# Designing a minibinder against a LytTR family protein

The starting design is a 75-residue helical minibinder. Its second and third helices lie against a largely beta-stranded face of the target, a LytTR family DNA-binding domain-containing protein from Burkholderiales.

Target sequence: MPAHLVIADRDQTHVVRCADIEWLEAADNYVNIHLPGRSLLMRRTLAALLKDLGPAMVRTHRGAAVALGAVVAVRARAKGDATVILRSGAEVPCSRQHRAALIQSLQS

Starting design: MKEITEEKNKEIKELIKKVLNEPEEEGATEEELMRAHFPLMRFLARYVGDEEYYEAYYAYANELAKEVIEKIRKR

A model of the two together, with the target as the first chain:
Amino acid sequence: MPAHLVIADRDQTHVVRCADIEWLEAADNYVNIHLPGRSLLMRRTLAALLKDLGPAMVRTHRGAAVALGAVVAVRARAKGDATVILRSGAEVPCSRQHRAALIQSLQS
Amino acid sequence: MKEITEEKNKEIKELIKKVLNEPEEEGATEEELMRAHFPLMRFLARYVGDEEYYEAYYAYANELAKEVIEKIRKR
């Protein structure tokens, strides 16, 4: 797992510590990377970025992933789905297909 | 959440259309479009309690965003 991501923006290159990534949201081939107090947009697929970041990040939804260290609670929803509550107060969707793996990862 | 009425469903789809089409009409870049897209999806995740309804809106919004991106690329 790399210690940093390098993200090109229009005006500058951002160097992001992977340990600072709180959670990710994705649509098409864009990922919005949530950091303490800010976010950065990166042109990548969620699958490819998760492969680079490794097991510290766990997918919760086809369009979302969380850093295990950022999770403070998992709130049940209907039909086996859940909401992941992060230390920052962010609420991230977790589909039933991903819930078991998330819980297992949190227990490790 | 027990149900989304047909009227509420229509209102949500119209909101999605407005949020995603308006930036392109104003000359936005793909990045600016995506900066509108993500807050919309976060709002819908919180607003729509039932995962099946949320997944339908997520799919609908993503398909519309692809169409809008194609328009932006052809400019």
């Amino acid at each position: 797992m790399p210690a940093h991501l390098v993200i090109a923006d229009r005006d500058q290159t951002h160097v992001v510590r992977c340990a600072d990534i709180e959670w990710l949201e994705a649509a098409d081939n864009y990922v919005n990377i949530h950091l303490p107090g800010r976010s950065l947009l990166m042109r990548r697929t969620l699958a490819a970025l998760l492969k680079d970041l490794g097991p510290a990040m766990v997918r919760t939804h086809r369009g979302a992933a969380v850093a295990l260290g950022a999770v403070v609670a998992v709130r049940a929803r209907a039909k086996g789905d859940a909401t992941v509550i992060l230390r920052s107060g962010a609420e991230v969707p977790c589909s039933r297909q991903h819930r078991a793996a998330l819980i297992q990862s949190l227990q490790s | 959440m027990k149900e989304i009425t047909e009227e509420k469903n229509k209102e949500i789809k119209e909101l999605i259309k407005k949020v995603l089409n308006e930036p392109e009409e104003e000359g936005a870049t793909e990045e600016e479009l995506m900066r509108a897209h993500f807050p919309l999806m976060r709002f819908l995740a919180r607003y729509v309690g039932d995962e099946e309804y949320y997944e339908a809106y997520y799919a609908y919004a993503n398909e519309l965003a692809k169409e809008v991106i194609e328009k932006i690329r052809k400019r």

On binder helix 2, Met34 and Phe38 cover a patch around target Ala27, Tyr30 and Leu41, while Arg42 and Arg46 pair with target Glu25 and Glu91. Acidic residues in the following loop and helix 3 meet target Lys79 and Arg62.

All structures and binding effects here are predictions from modelled interfaces, not measurements. Each variant alters the working design, the best so far, and succeeds it only by ranking higher.

## 1. E51K/K66Y

Problem: Binder Glu51 rests against the like-charged target Asp81, and Lys66 grazes target Asp28. Where does this variant land relative to the working design?

Solution: Far below it in the predictions, with no reliable pose. Relieving repulsion sounds helpful, but lysine may clash with nearby target Arg77 and Arg96.

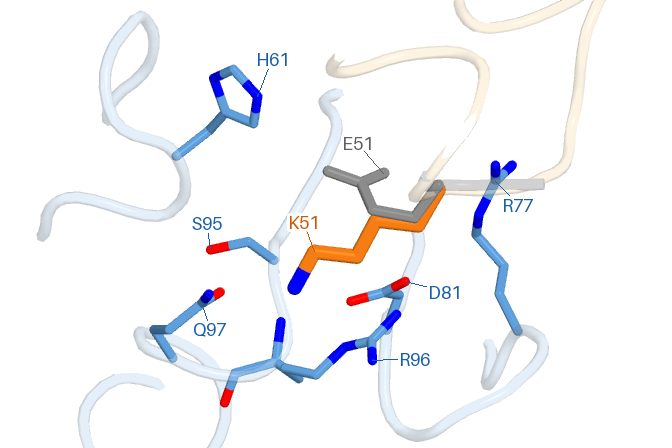
E51K laid onto the earlier pose near target Arg77, Asp81 and Arg96, with the old side chain gray, the new orange and target residues blue. In every panel, a dashed line is a polar contact in that particular model; a bond that most other predictions lack is treated as absent in the text.

## 2. F38L/R73N

Problem: Binder Phe38 lies across target Glu25, Ala26, Ala27, Tyr30, Asn32 and Leu41; Arg73 sits near target Arg43. Is the variant expected to keep, gain or lose binding?

Solution: Likely to lose a great deal. No dependable arrangement emerges, perhaps because leucine cannot cover the ring's broad footprint.

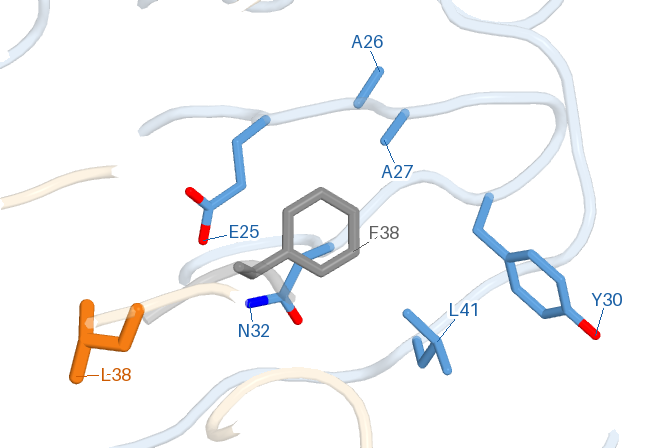
F38L laid onto the earlier pose, with target Ala27, Tyr30 and Leu41.

## 3. E30Y/V48I

Problem: Binder Glu30 hydrogen-bonds to target Tyr30, while loop residue Val48 has no lasting partner. Could these replacements boost predicted binding?

Solution: No, they likely reduce it sharply. The placement becomes uncertain; losing a carboxylate near target Tyr30 and Arg43 may contribute.

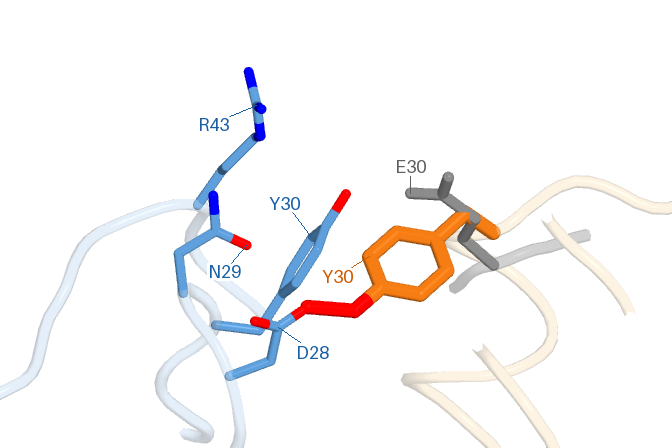
E30Y near target Tyr30 and Arg43.

## 4. E52D/Y58R

Problem: Binder Glu52 pairs with target Lys79. Tyr58 bonds to the backbone of target Ala26 and leans on His61 and Arg62. Does the variant improve modelled binding?

Solution: Yes, by prediction, and it becomes the working design. Asp52 engages both target Lys79 and Arg96, while Arg58 keeps the backbone bond. The extra salt bridge plausibly outweighs placing Arg58 near positive target Arg62.

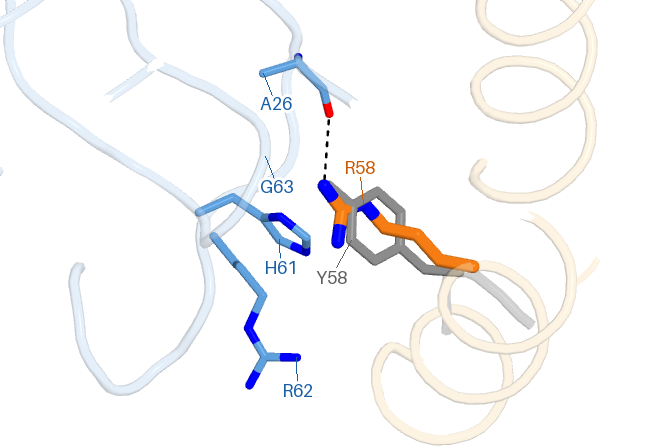
Y58R beside target Ala26, His61 and Arg62.

## 5. E31L/M34Y/G49N/K66H

Problem: Binder Glu31 contacts target Tyr30 and Leu41, and Met34 covers both plus Ala27. Gly49 bonds through its backbone to target Arg77; Lys66 brushes target Asp28. How does the variant look?

Solution: Very poor; predicted binding deteriorates. Tyr34 and His66 hydrogen-bond to target Asp28, but positions 31 and 34 leave target Leu41. Target Arg77 loses its backbone bond and a salt bridge to binder Glu51. These losses apparently dominate.

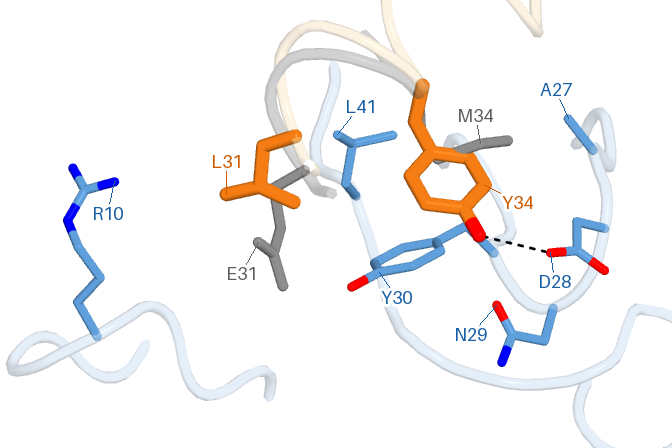
M34Y/E31L around target Asp28, Tyr30 and Leu41.

## 6. M34N/E51A

Problem: Binder Met34 covers target Ala27, Tyr30 and Leu41. Glu51 now bonds to target His61 and pairs with Arg77. Is computed binding increased, decreased or unchanged?

Solution: Greatly decreased in the model, which finds no convincing pose. Asparagine probably suits the nonpolar patch poorly, and alanine cannot form a salt bridge.

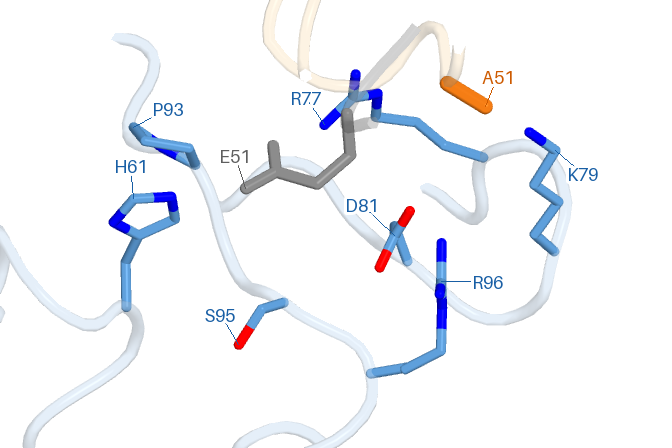
E51A laid onto the earlier pose, with target His61, Arg77 and Asp81.

## 7. R42T/E51K

Problem: Binder Arg42 lies on target Trp23 and pairs with Glu25; Glu51 engages target His61 and Arg77. Where does this variant rank?

Solution: Far below the working design, without a trustworthy predicted pose. Each replacement removes a complementary charge, so either could be responsible.

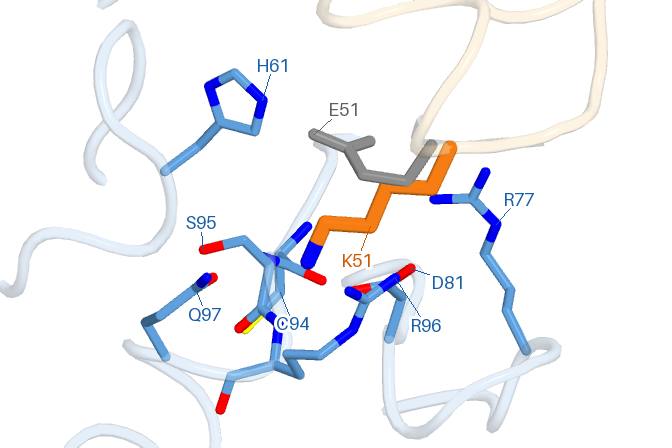
E51K laid onto the earlier pose, with target His61, Arg77 and Arg96.

## 8. D50G/E55V/R58F/K66E

Problem: Binder Asp50 pairs with target Lys79, and Glu55 engages target His61 and Arg62. Arg58 bonds to target Ala26, while Lys66 skims target Asp28. Should we expect binding to hold, rise or fall?

Solution: It likely falls steeply. The binder finds no settled position, plausibly because two acids facing basic target residues disappear together.

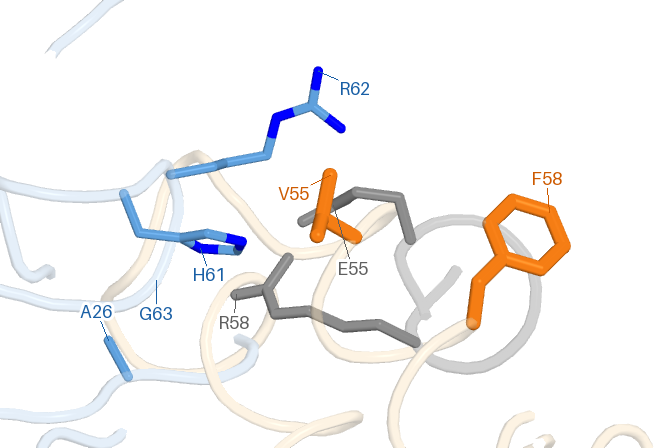
R58F/E55V laid onto the earlier pose, with target His61 and Arg62.

## 9. D52K/E55D

Problem: Binder Asp52 bridges target Lys79 and Arg96, and Glu55 reaches target His61 and Arg62. Could this pair strengthen predicted binding?

Solution: No, it likely weakens it. Lys52 has no stable partner, Asp55 keeps only target His61, and binder Glu51 loses target Arg77. Reversing a charge beside two positive residues is the natural suspect.

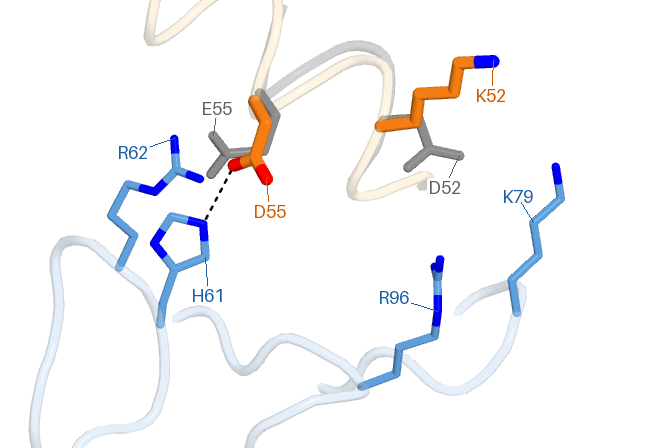
E55D/D52K with target His61, Arg62, Lys79 and Arg96.

## 10. E31R/F38D/R46Q/I69L

Problem: Binder Glu31 and Phe38 both touch target Tyr30 and Leu41. Arg46 pairs with target Glu91, and Ile69 grazes target Asp28. Are these replacements expected to improve binding?

Solution: No, predicted binding is much worse, and the pose is unresolved. Among several possible causes, aspartate replaces a well-packed ring with negative charge near target Glu25.

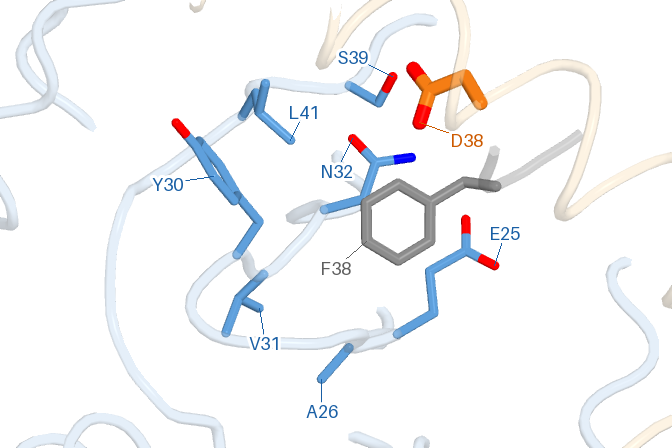
F38D laid onto the earlier pose, with target Glu25, Tyr30 and Leu41.

## 11. D52N/R73K

Problem: Binder Asp52 pairs with target Lys79 and Arg96; Arg73 neighbors target Arg43. What is the outlook for this variant?

Solution: Very poor in the predictions, with no credible placement. Asparagine keeps aspartate's shape, suggesting that charge matters at 52, although R73K is not tested separately.

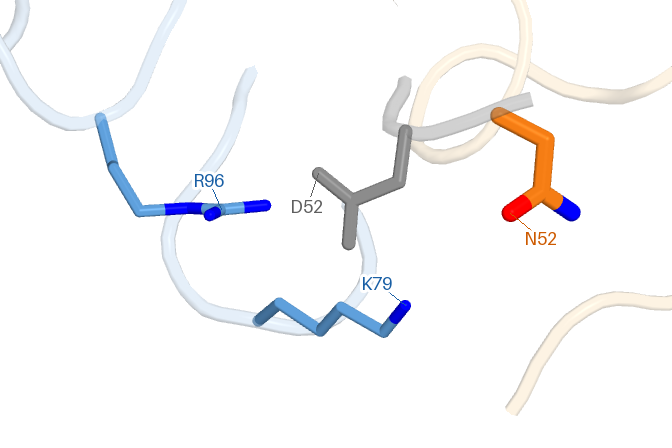
D52N laid onto the earlier pose, with target Lys79 and Arg96.

## 12. A45W/A59D

Problem: Neither binder Ala45, in helix 2, nor Ala59, in helix 3, touches the target consistently. Does modelled binding increase, decrease or stay unchanged?

Solution: It is predicted to increase, and both replacements are kept. Trp45 spreads over target Arg77, Thr83, Glu91, Val92 and Pro93, while Asp59 pairs with target Arg62. Both seem to add contacts without sacrificing any.

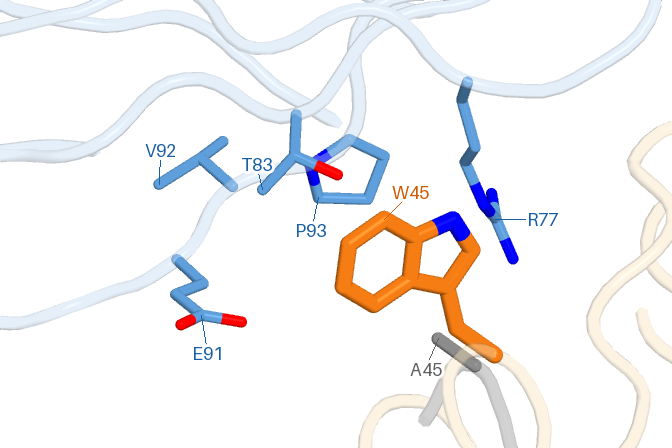
A45W against target Arg77, Thr83 and Pro93.

## 13. E31D/P39A/G49P/E55D

Problem: Binder Glu31 contacts target Tyr30 and Leu41, while Pro39 has no regular partner. Gly49 bonds to target Arg77, and Glu55 to target His61 and Arg62. Where does the variant land?

Solution: Above the working design by prediction, so all four carry forward. The replaced residues lose polar contacts and Trp45 packs less widely, but binder Glu30 gains target Arg43 and Arg35 gains target Ser39. Removing a proline from helix 2 may help it settle, though no replacement is isolated.

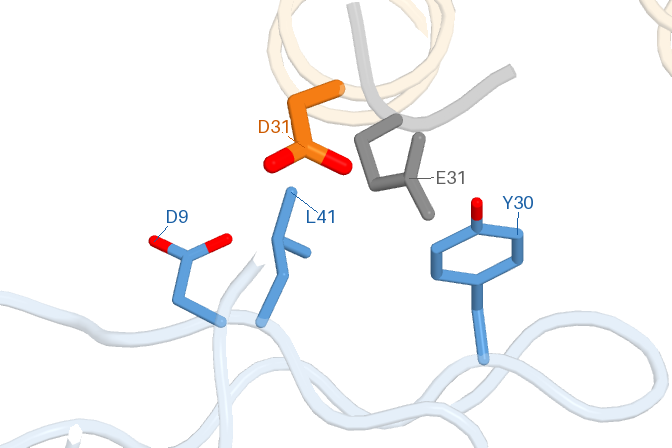
E31D with target Asp9, Tyr30 and Leu41.

## 14. W45A/D55E

Problem: Binder Trp45 rests on target Arg77, Asp81 and Pro93 and hydrogen-bonds to Thr83. Asp55 bonds to target His61. Would reverting both be expected to keep, gain or lose binding?

Solution: Likely lose it, by a wide margin. Glu55 recovers target Arg62, but Ala45 retains only Pro93 and a backbone bond to Arg77, and binder Glu51 loses target Arg96. The missing indole ring probably matters.

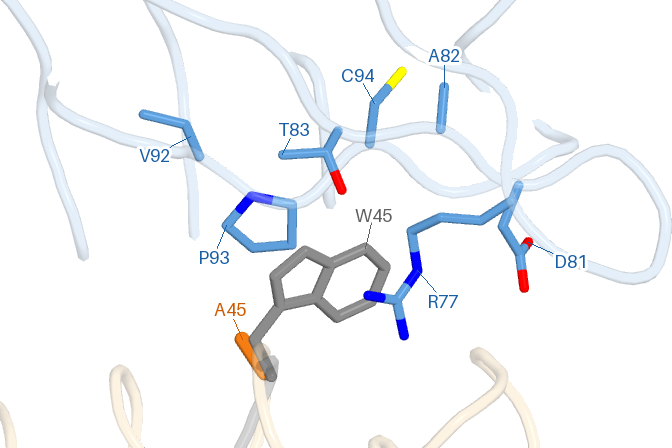
W45A with target Arg77, Thr83 and Pro93.

## 15. R35V/F38H

Problem: Binder Arg35 hydrogen-bonds to target Ser39 and lies on Leu41; Phe38 fills the patch beside target Tyr30. Is this variant predicted to bind more tightly?

Solution: No, it is expected to bind far more weakly, with no reliable pose. Valine cannot supply arginine's hydrogen bonds, and histidine may be too polar for the patch.

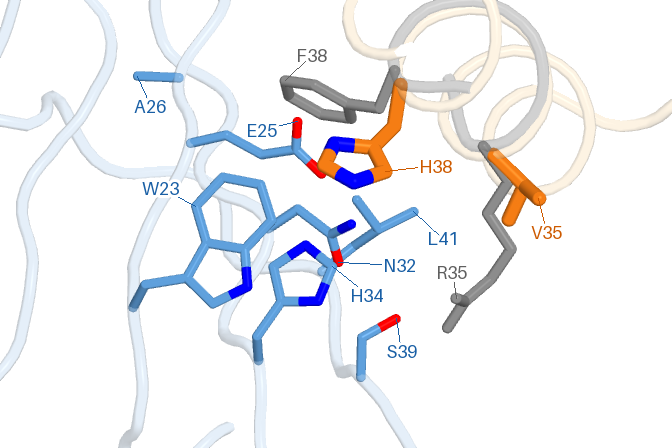
F38H/R35V laid onto the earlier pose, with target Glu25, Ser39 and Leu41.

## 16. R42K/D59K

Problem: Binder Arg42 contacts target Trp23 and Glu25, and Asp59 pairs with target Arg62. Is this variant an improvement?

Solution: No, the prediction is much worse and the placement uncertain. Lys59 would be expected to repel target Arg62, and Lys42 lacks arginine's flat group for lying against tryptophan.

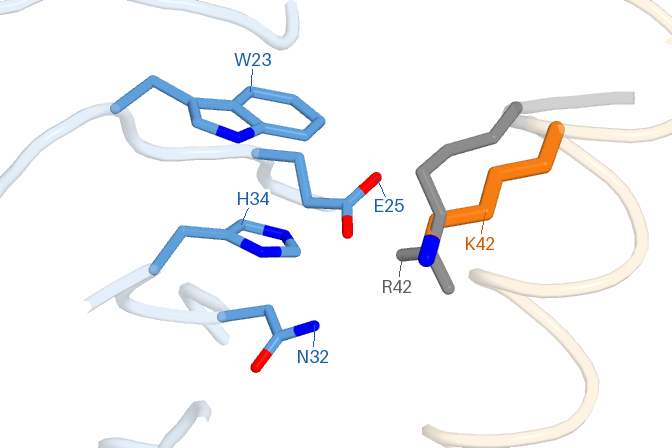
R42K near target Trp23 and Glu25.

## 17. R46P/P49A/E51S/R58F

Problem: Binder Arg46 pairs with target Glu91, and Pro49 brushes target Arg77. Glu51 now engages target Asp81, Ser95 and Arg96, while Arg58 bonds to target Ala26. How do these replacements look?

Solution: Poor; modelled binding declines. Ala49 gains a backbone bond to target Arg77, and Phe58 rests on target His61, Arg62 and Gly63. That seemingly cannot offset the salt bridges lost at 46 and 51.

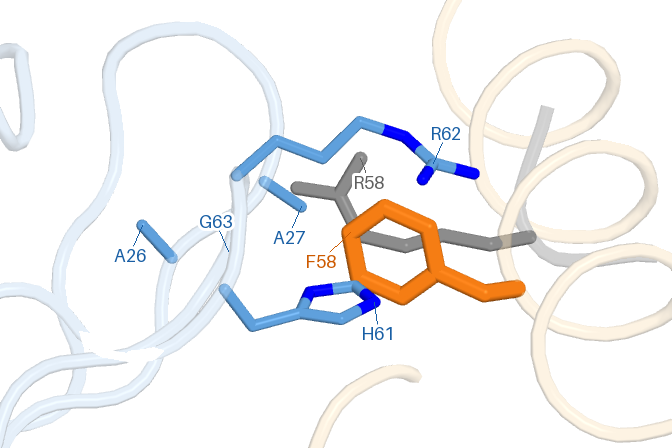
R58F beside target His61, Arg62 and Gly63.

## 18. R42M/R46W/D55Y/R58M

Problem: Binder Arg42 and Arg46 pair with target Glu25 and Glu91. Asp55 and Arg58 hydrogen-bond to target His61 and Ala26. How would you classify the computed effect on binding?

Solution: Strongly decreased, by prediction. Met42 packs on target Trp23 and Pro93, Trp46 on Thr83 and Glu91, and Tyr55 on Arg62; Met58 makes little contact. Both salt bridges vanish, as does binder Asp52's to target Lys79, suggesting that bulk substitutes poorly for charge here.

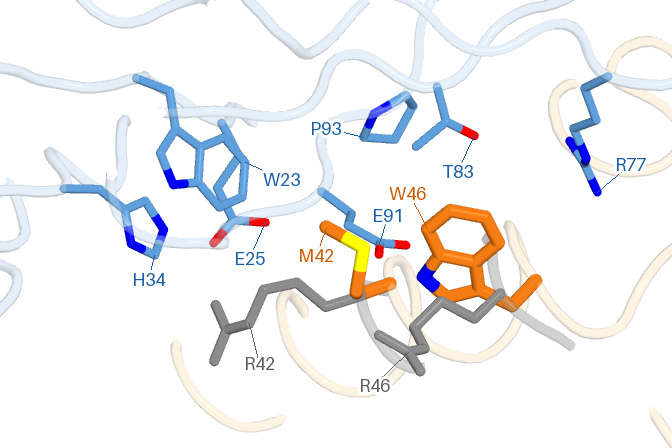
R42M/R46W with target Trp23, Glu25 and Glu91.

## 19. E30H/R35W/D55E/I69R

Problem: Binder Glu30 engages target Tyr30 and Arg43, Arg35 bonds to target Ser39, and Asp55 to target His61. Ile69 grazes target Tyr30. Where does this variant rank?

Solution: Far below the working design in the predictions. His30 and Trp35 keep only packing, on target Tyr30 and Leu41, while Glu55 and Arg69 find no stable partners. The lost polar contacts probably explain the drop.

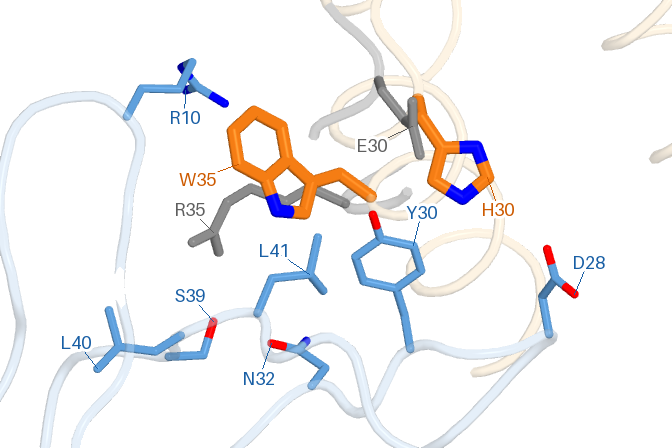
R35W/E30H with target Tyr30, Ser39 and Leu41.

## What the target wants

The best design is variant 13, which carries E31D/P39A/A45W/G49P/E52D/E55D/Y58R/A59D. It is predicted to bind far better than the start, with a confidently modelled interface.

Final design: MKEITEEKNKEIKELIKKVLNEPEEEGATEDELMRAHFALMRFLWRYVPDEDYYDAYRDYANELAKEVIEKIRKR

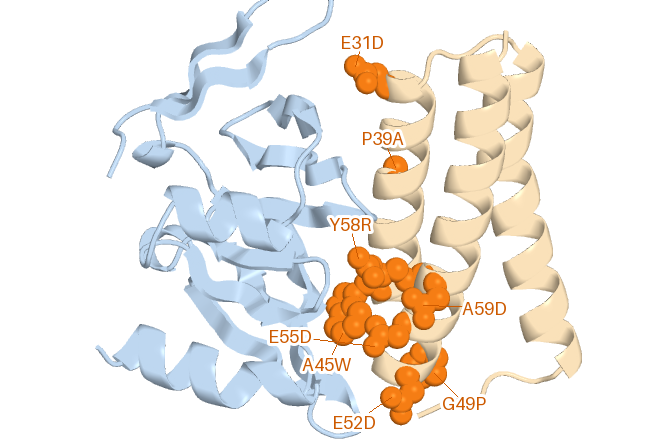
The final complex, with the target pale blue, the binder pale orange and side chains that differ from the start as orange spheres.

Because replacements always come in groups, individual preferences are inferences. On binder helix 2, the predictions favor two aromatic anchors: Phe38 beside target Tyr30 and Leu41, and Trp45 over target Arg77 and Pro93. Around them belong nonpolar Met34, acidic Glu30 for target Arg43, and arginines at 35, 42 and 46 for target Ser39, Glu25 and Glu91.

In the binder's loop and helix 3, they favor acids: Asp50, Glu51 and Asp52 for target Lys79 and Arg96, Asp55 for His61, and Asp59 for Arg62. Binder Arg58 supplies a hydrogen bond to the target's Ala26 backbone.

The predictions discourage shrinking either anchor or making it polar, neutralizing or reversing the acidic cluster, and trading salt bridges for hydrophobic bulk.